The target was a PAS domain-containing protein from Ferrovibrio.

Target sequence: MVRHITSVAESDLDDRLSGLIGYWAGKRQGRRFPARADFDPLELKPLLGHLLMVDVVRGPEDQLRFRYRLFGSEFVFYHGADMTGRWLEDIANPGFRDELLDFYRSVVTEGEVRTLSYDYLRDDRRHRFQAVLLPLAADGKTVNIVLGCGVPVESVPI

Starting binder sequence: LREARRARRISAPYLFGLFIDYLLFLGYPRDEVNEIIKQFRAMTPEEQRKYARQLQKDYPDIFSE

All structures and effects on binding were computed rather than measured, with each outcome reflecting how a prediction judged the interface.

The first variant, Arg8Leu + Leu24Phe, had weaker predicted binding than the starting sequence. In binder helix 1, Arg8 had formed a salt bridge with target Glu74 and rested against Phe77, whereas leucine made no stable contact. In helix 2, Phe24 kept the contact with target Leu70 and also reached Thr84. Binder Arg9 gained a hydrogen bond to target Tyr78, and binder Asp21 lost contact with target Leu48. The missing salt bridge was a plausible cause, although the swaps were not separated.

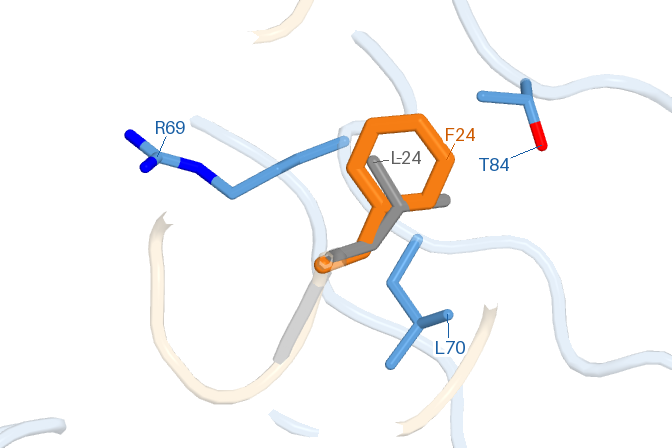
Leu24Phe near target Arg69, Leu70 and Thr84, with the old side chain in gray, the new one in orange and target residues in blue. Each close-up shows one of several predicted models, with close polar atoms joined by dashes; only those that persist from model to model count as bonds in the text.

Asp21Ser, in helix 2, was strongly disfavored by the calculation. The aspartate had fitted against target Leu48, Leu70, Gly72 and Ser73, hydrogen bonding to both the backbone and the side chain of Ser73. Serine only grazed these residues. Although polar, it was probably too short to fill the site and reach the same partners.

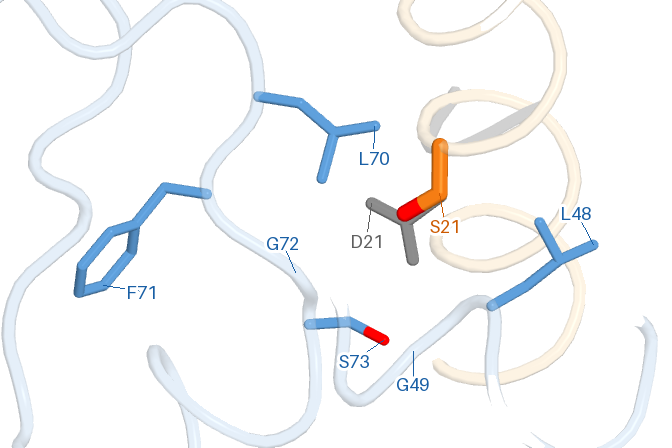
Asp21Ser with target Leu48, Leu70, Gly72 and Ser73.

With Asp21Thr + Tyr22Leu, predicted affinity decreased sharply. In the starting sequence, Asp21 had bonded to target Ser73 while Tyr22 lay against target Pro41 and Leu42. Neither new residue could be placed reliably, so their contacts could not be interpreted. Disturbing adjacent interface positions on helix 2 may have undermined its docking.

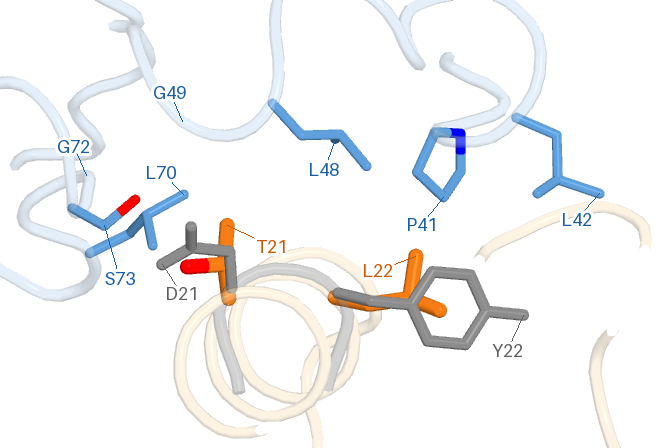
Asp21Thr + Tyr22Leu with target Pro41, Leu42, Leu48, Leu70 and Ser73.

Gly17Ala + Arg30Leu left predicted binding about the same. Position 17 in helix 2 only brushed target Ser73 with either residue. In helix 3, Arg30 had leaned on target Thr84, while leucine made just glancing contact with Arg69, Thr84 and Gly85. Binder Leu18 and Phe25 picked up contacts with target Leu48, without evident net benefit. The starting sequence remained the parent sequence.

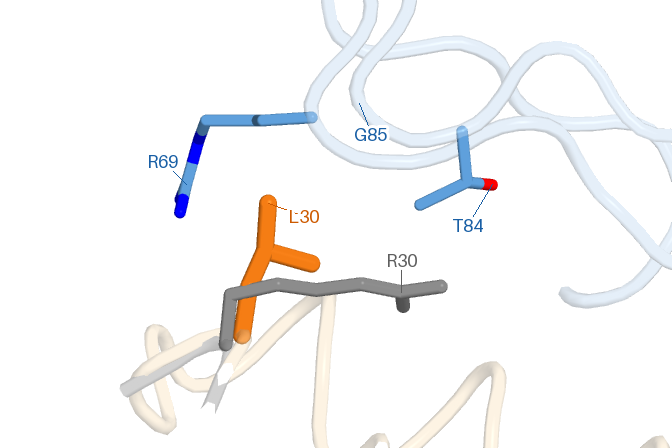
Arg30Leu beside target Arg69, Thr84 and Gly85.

Leu26Tyr was predicted to impair binding. At the end of helix 2, the leucine had touched target Pro41, and its backbone had hydrogen bonded to target Arg36. Tyrosine maintained neither interaction, suggesting that the larger ring fitted poorly and shifted the helix end.

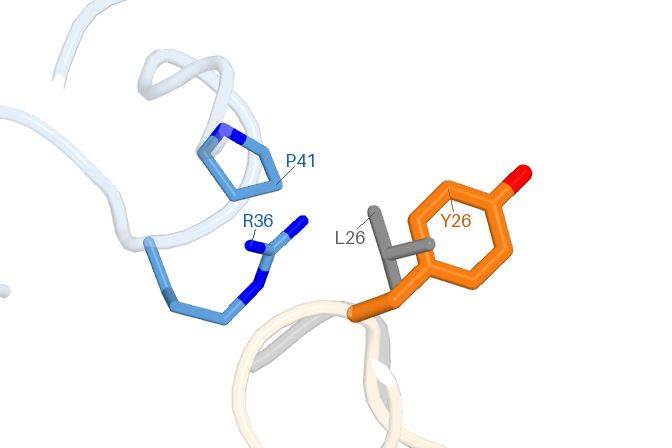
Leu26Tyr with target Arg36 and Pro41.

Ile62Leu, in the binder's C-terminal loop, was favored by the calculation. Isoleucine had only skimmed target Leu42 and Lys45, whereas leucine settled against Leu42. Binder Phe25 also gained contact with target Leu48, while binder Asp61 lost its contact with Leu42. Moving the side-chain branch farther from the backbone probably let the same hydrophobic volume meet the target more closely. This variant became the parent sequence.

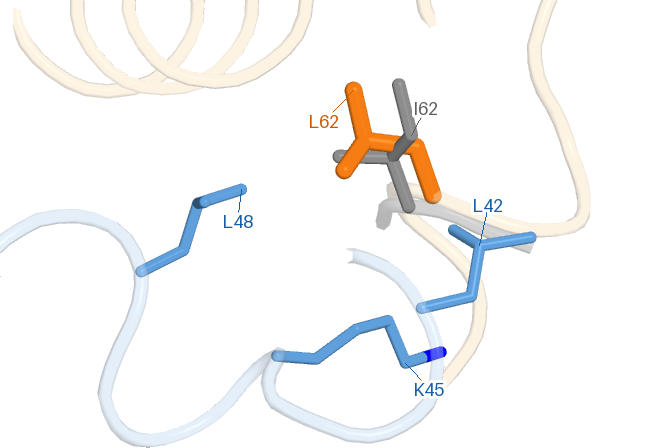
Ile62Leu with target Leu42, Lys45 and Leu48.

For Ile10Arg + Arg30Leu, predicted affinity increased. Position 10 in helix 1 had no lasting target contact before or after. In this parent sequence, Arg30 lay against target Gly85 and close to the like-charged target Arg67, while leucine only brushed Thr84 and Gly85. Relief of repulsion may have contributed, but Arg30Leu had made no clear difference alongside Gly17Ala, so neither swap could be credited alone. Both were carried forward.

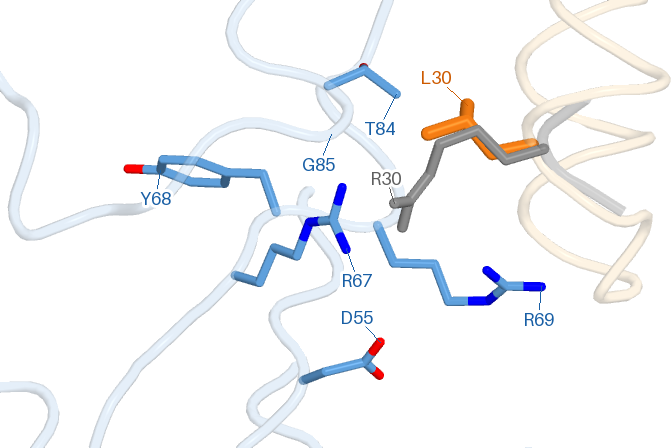
Arg30Leu near target Arg67, Arg69, Thr84 and Gly85.

Arg9Lys + Ser64Tyr had little effect on predicted binding. Neither arginine nor lysine at helix 1 position 9 engaged the target consistently. Loop residue 64 hydrogen bonded to target Lys45 through its backbone, which tyrosine could supply as readily as serine. The swaps were not retained.

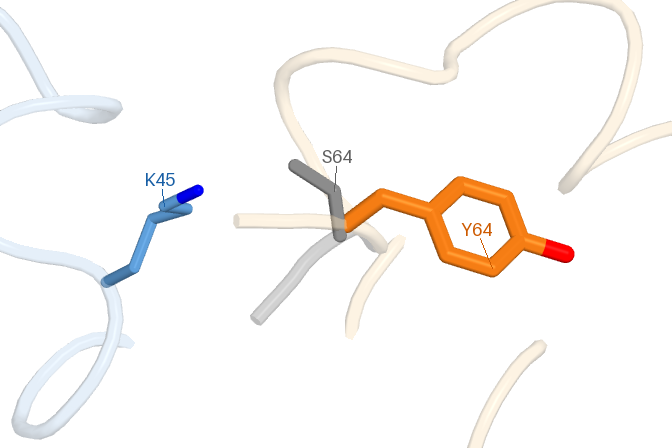
Ser64Tyr beside target Lys45.

Arg2Ser + Arg5Glu was predicted to improve binding. The contacts did not explain this result. Position 2, in the N-terminal loop, had no stable target contact in either form, and in helix 1 an unengaged Arg5 gave way to a glutamate near target Glu74, a pairing that would ordinarily repel. Reducing the positive charge of this arginine-rich segment may have steadied the helix. Both swaps entered the parent sequence.

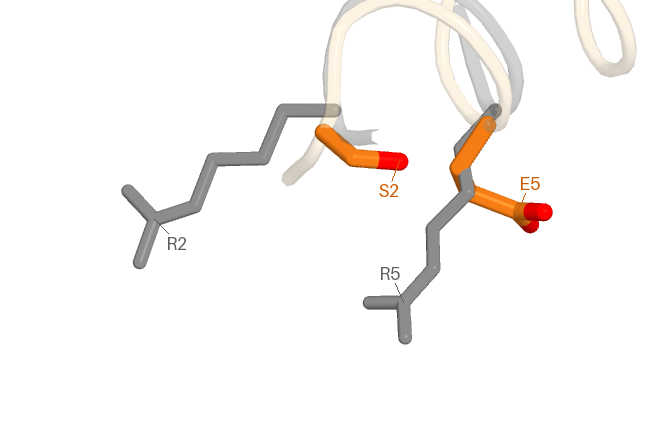
Arg2Ser + Arg5Glu, with no target residue near enough to be drawn.

Arg8Lys + Asp61Lys gave much weaker predicted binding. Lys8 still lay against target Phe77 but lost the salt bridge to Glu74, despite keeping the positive charge. In the loop, Lys61 preserved the backbone hydrogen bond to target Lys45 and the Leu42 contact, which Asp61 had regained in this parent sequence. Binder Tyr14 gained a hydrogen bond to Glu74. The pattern suggested a need for arginine's longer reach and broad guanidinium group, although the charge reversal near Lys45 could also have mattered.

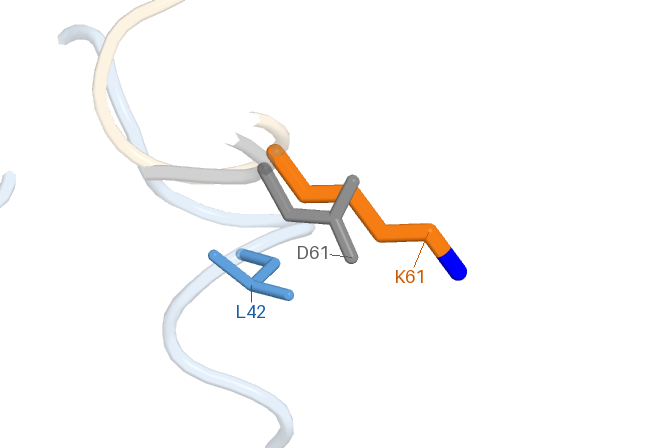
Asp61Lys beside target Leu42.

Leu62Phe + Ser64Asp was expected to hurt binding. Phe62 spread from target Leu42 onto Lys45 and Leu48, and Asp64 formed a salt bridge with Lys45 in place of the backbone hydrogen bond. However, binder Tyr22 and Asp61 both lost contact with Leu42. The bulkier ring may have displaced its neighbors, at a cost that a probably exposed salt bridge did not repay.

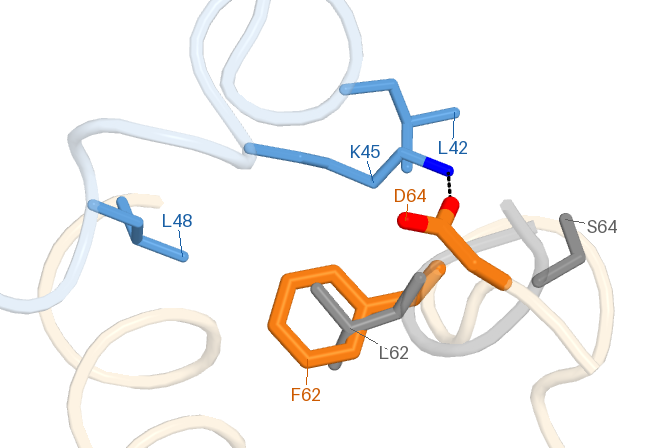
Leu62Phe + Ser64Asp with target Leu42, Lys45 and Leu48.

Arg8Pro + Tyr22Ala caused a large decrease in predicted affinity. Proline lost the arginine's interactions with target Glu74 and Phe77 and, lacking a backbone amide hydrogen, may also have distorted helix 1. Alanine gave up the tyrosine's contacts with target Pro41 and Leu42 and scarcely reached Leu48. Binder Leu26 recovered a backbone hydrogen bond to target Arg36, and binder Glu5 no longer sat near Glu74, but these changes evidently did not compensate.

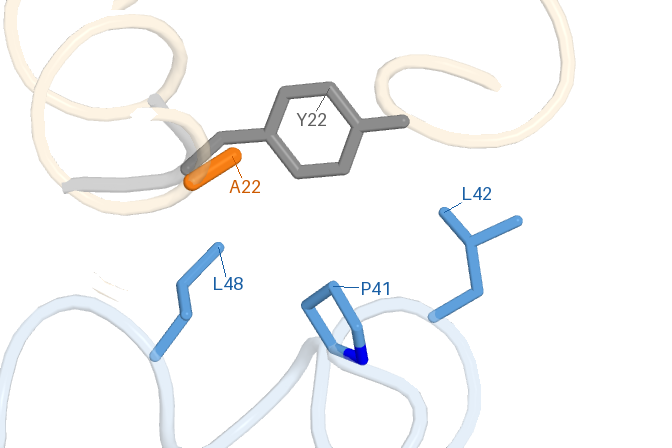
Tyr22Ala with target Pro41, Leu42 and Leu48.

Tyr22Phe was essentially neutral in the calculation. Phenylalanine covered target Pro41 and Leu42 as tyrosine had, implying that the aromatic ring served this nonpolar patch and the hydroxyl added little. The parent sequence kept Tyr22.

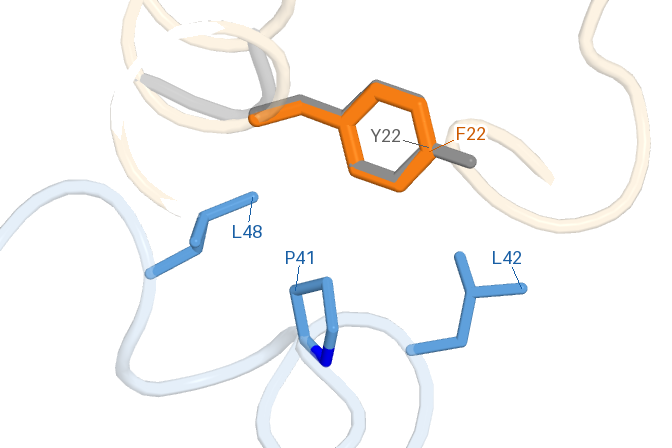
Tyr22Phe with target Pro41, Leu42 and Leu48.

Arg8Tyr + Leu30Thr was predicted to impair binding severely. Tyr8 retained contact with target Phe77 but, being uncharged, could not form the salt bridge to Glu74. Thr30 lost the leucine's faint contact with target Thr84 and Gly85. Elsewhere, binder Arg9 paired with Glu74 and hydrogen bonded to target Tyr78, and binder Tyr14 bonded to Glu74. Binder Glu5 was no longer near Glu74, and binder Asp61 left target Leu42. Since position 30 had contributed little contact, the loss of Arg8 was the likelier cause, with other partners for Glu74 apparently unable to replace it.

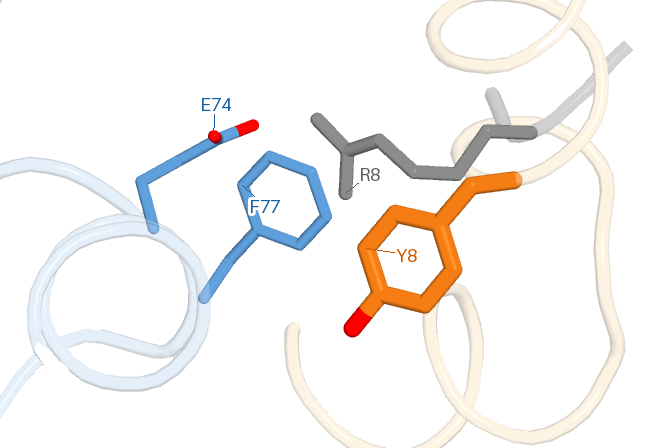
Arg8Tyr with target Glu74 and Phe77.

With Asp21Asn + Asp61Glu, predicted affinity was about unchanged. Asparagine reproduced the aspartate's fit against target Leu48, Leu70 and Gly72 and its hydrogen bonds to Ser73, suggesting that shape and hydrogen bonding mattered more here than charge. Glu61 likewise kept the contact with target Leu42 and the backbone bond to Lys45. Neither swap was adopted.

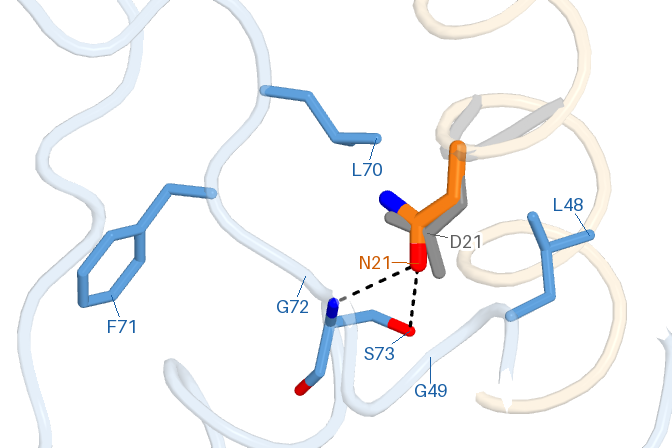
Asp21Asn with target Leu48, Leu70, Gly72 and Ser73.

Gly27Ile, in the loop after helix 2, was expected neither to help nor to hurt. Glycine had made no persistent contact, while isoleucine reached target Arg36 and Arg69. Contact with these flexible, charged side chains may have been worth little, or may have been offset by the loss of glycine's backbone freedom. The parent sequence was unchanged.

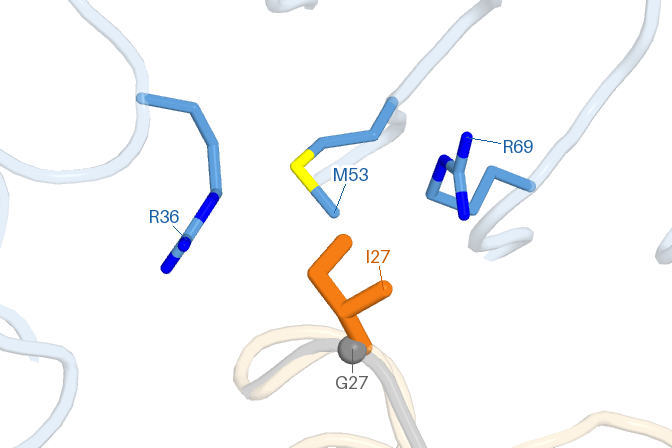
Gly27Ile with target Arg36, Met53 and Arg69.

Asp21Met + Leu24Tyr was heavily disfavored by the calculation. Methionine still met target Leu70 and Gly72 but lost Leu48 and the hydrogen bonds to Ser73. Tyr24 kept target Leu70 and added Thr84, as phenylalanine had earlier. Loss of the polar bonds at position 21 was the likely main cause, consistent with Asp21Ser, though a cost from the ring at position 24 could not be excluded.

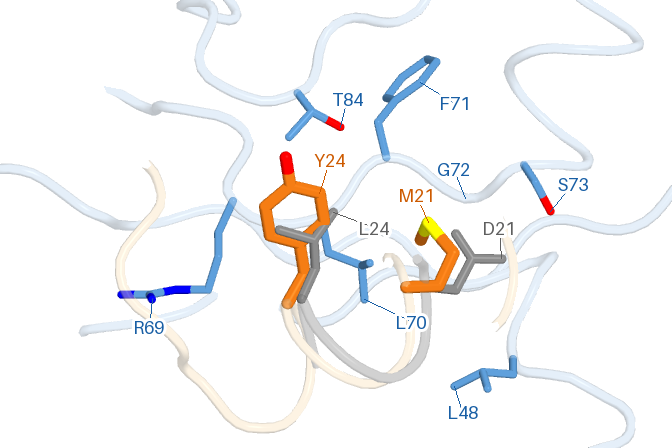
Asp21Met + Leu24Tyr with target Leu48, Leu70, Gly72, Ser73 and Thr84.

The best design overall carried Arg2Ser + Arg5Glu + Ile10Arg + Arg30Leu + Ile62Leu. Its predicted binding was much stronger than that of the starting sequence, and its interface was modelled with confidence.

Final binder sequence: LSEAERARRRSAPYLFGLFIDYLLFLGYPLDEVNEIIKQFRAMTPEEQRKYARQLQKDYPDLFSE

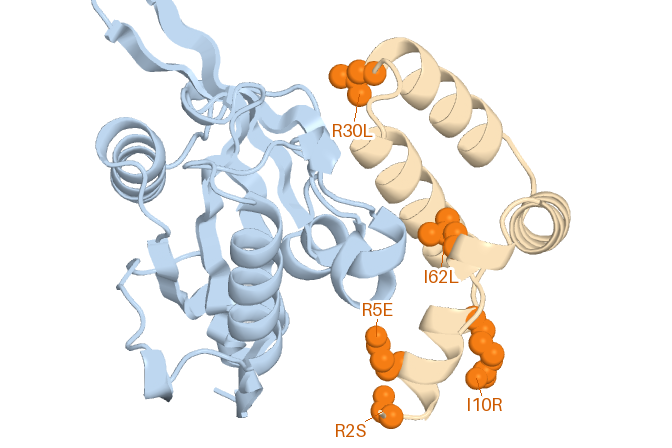
The final complex, with the target in pale blue, the binder in pale orange and side chains that differ from the start as orange spheres.

Taken together, the predictions favored an interface centered on binder helix 2. Position 21 called for aspartate or asparagine to hydrogen bond with target Ser73, and position 22 for an aromatic ring over target Pro41 and Leu42. Binder Phe25, which was never varied, lay among target Phe39, Pro41, Leu44, Leu51, Met53 and Leu70, with its backbone bonded to Arg36. Leucines at binder positions 24 and 26 flanked it, against target Leu70 and Pro41 respectively. Outside this helix, the calculation preferred arginine at position 8, spanning target Glu74 and Phe77, and leucine at position 62, against target Leu42. Binder residues 61 and 64 held target Lys45 through their backbones and tolerated some side-chain changes.

Favored variants also removed arginine from binder positions 2, 5 and 30 and added it at 10, though only in paired swaps. The predictions argued against serine at position 21 and tyrosine at 26. On the evidence of paired swaps, they also argued against replacing Arg8, against threonine or methionine at 21, against removing the ring at 22 and against adding one at 24 or 62. Extra contacts alone did not ensure stronger predicted binding, particularly when existing ones were lost.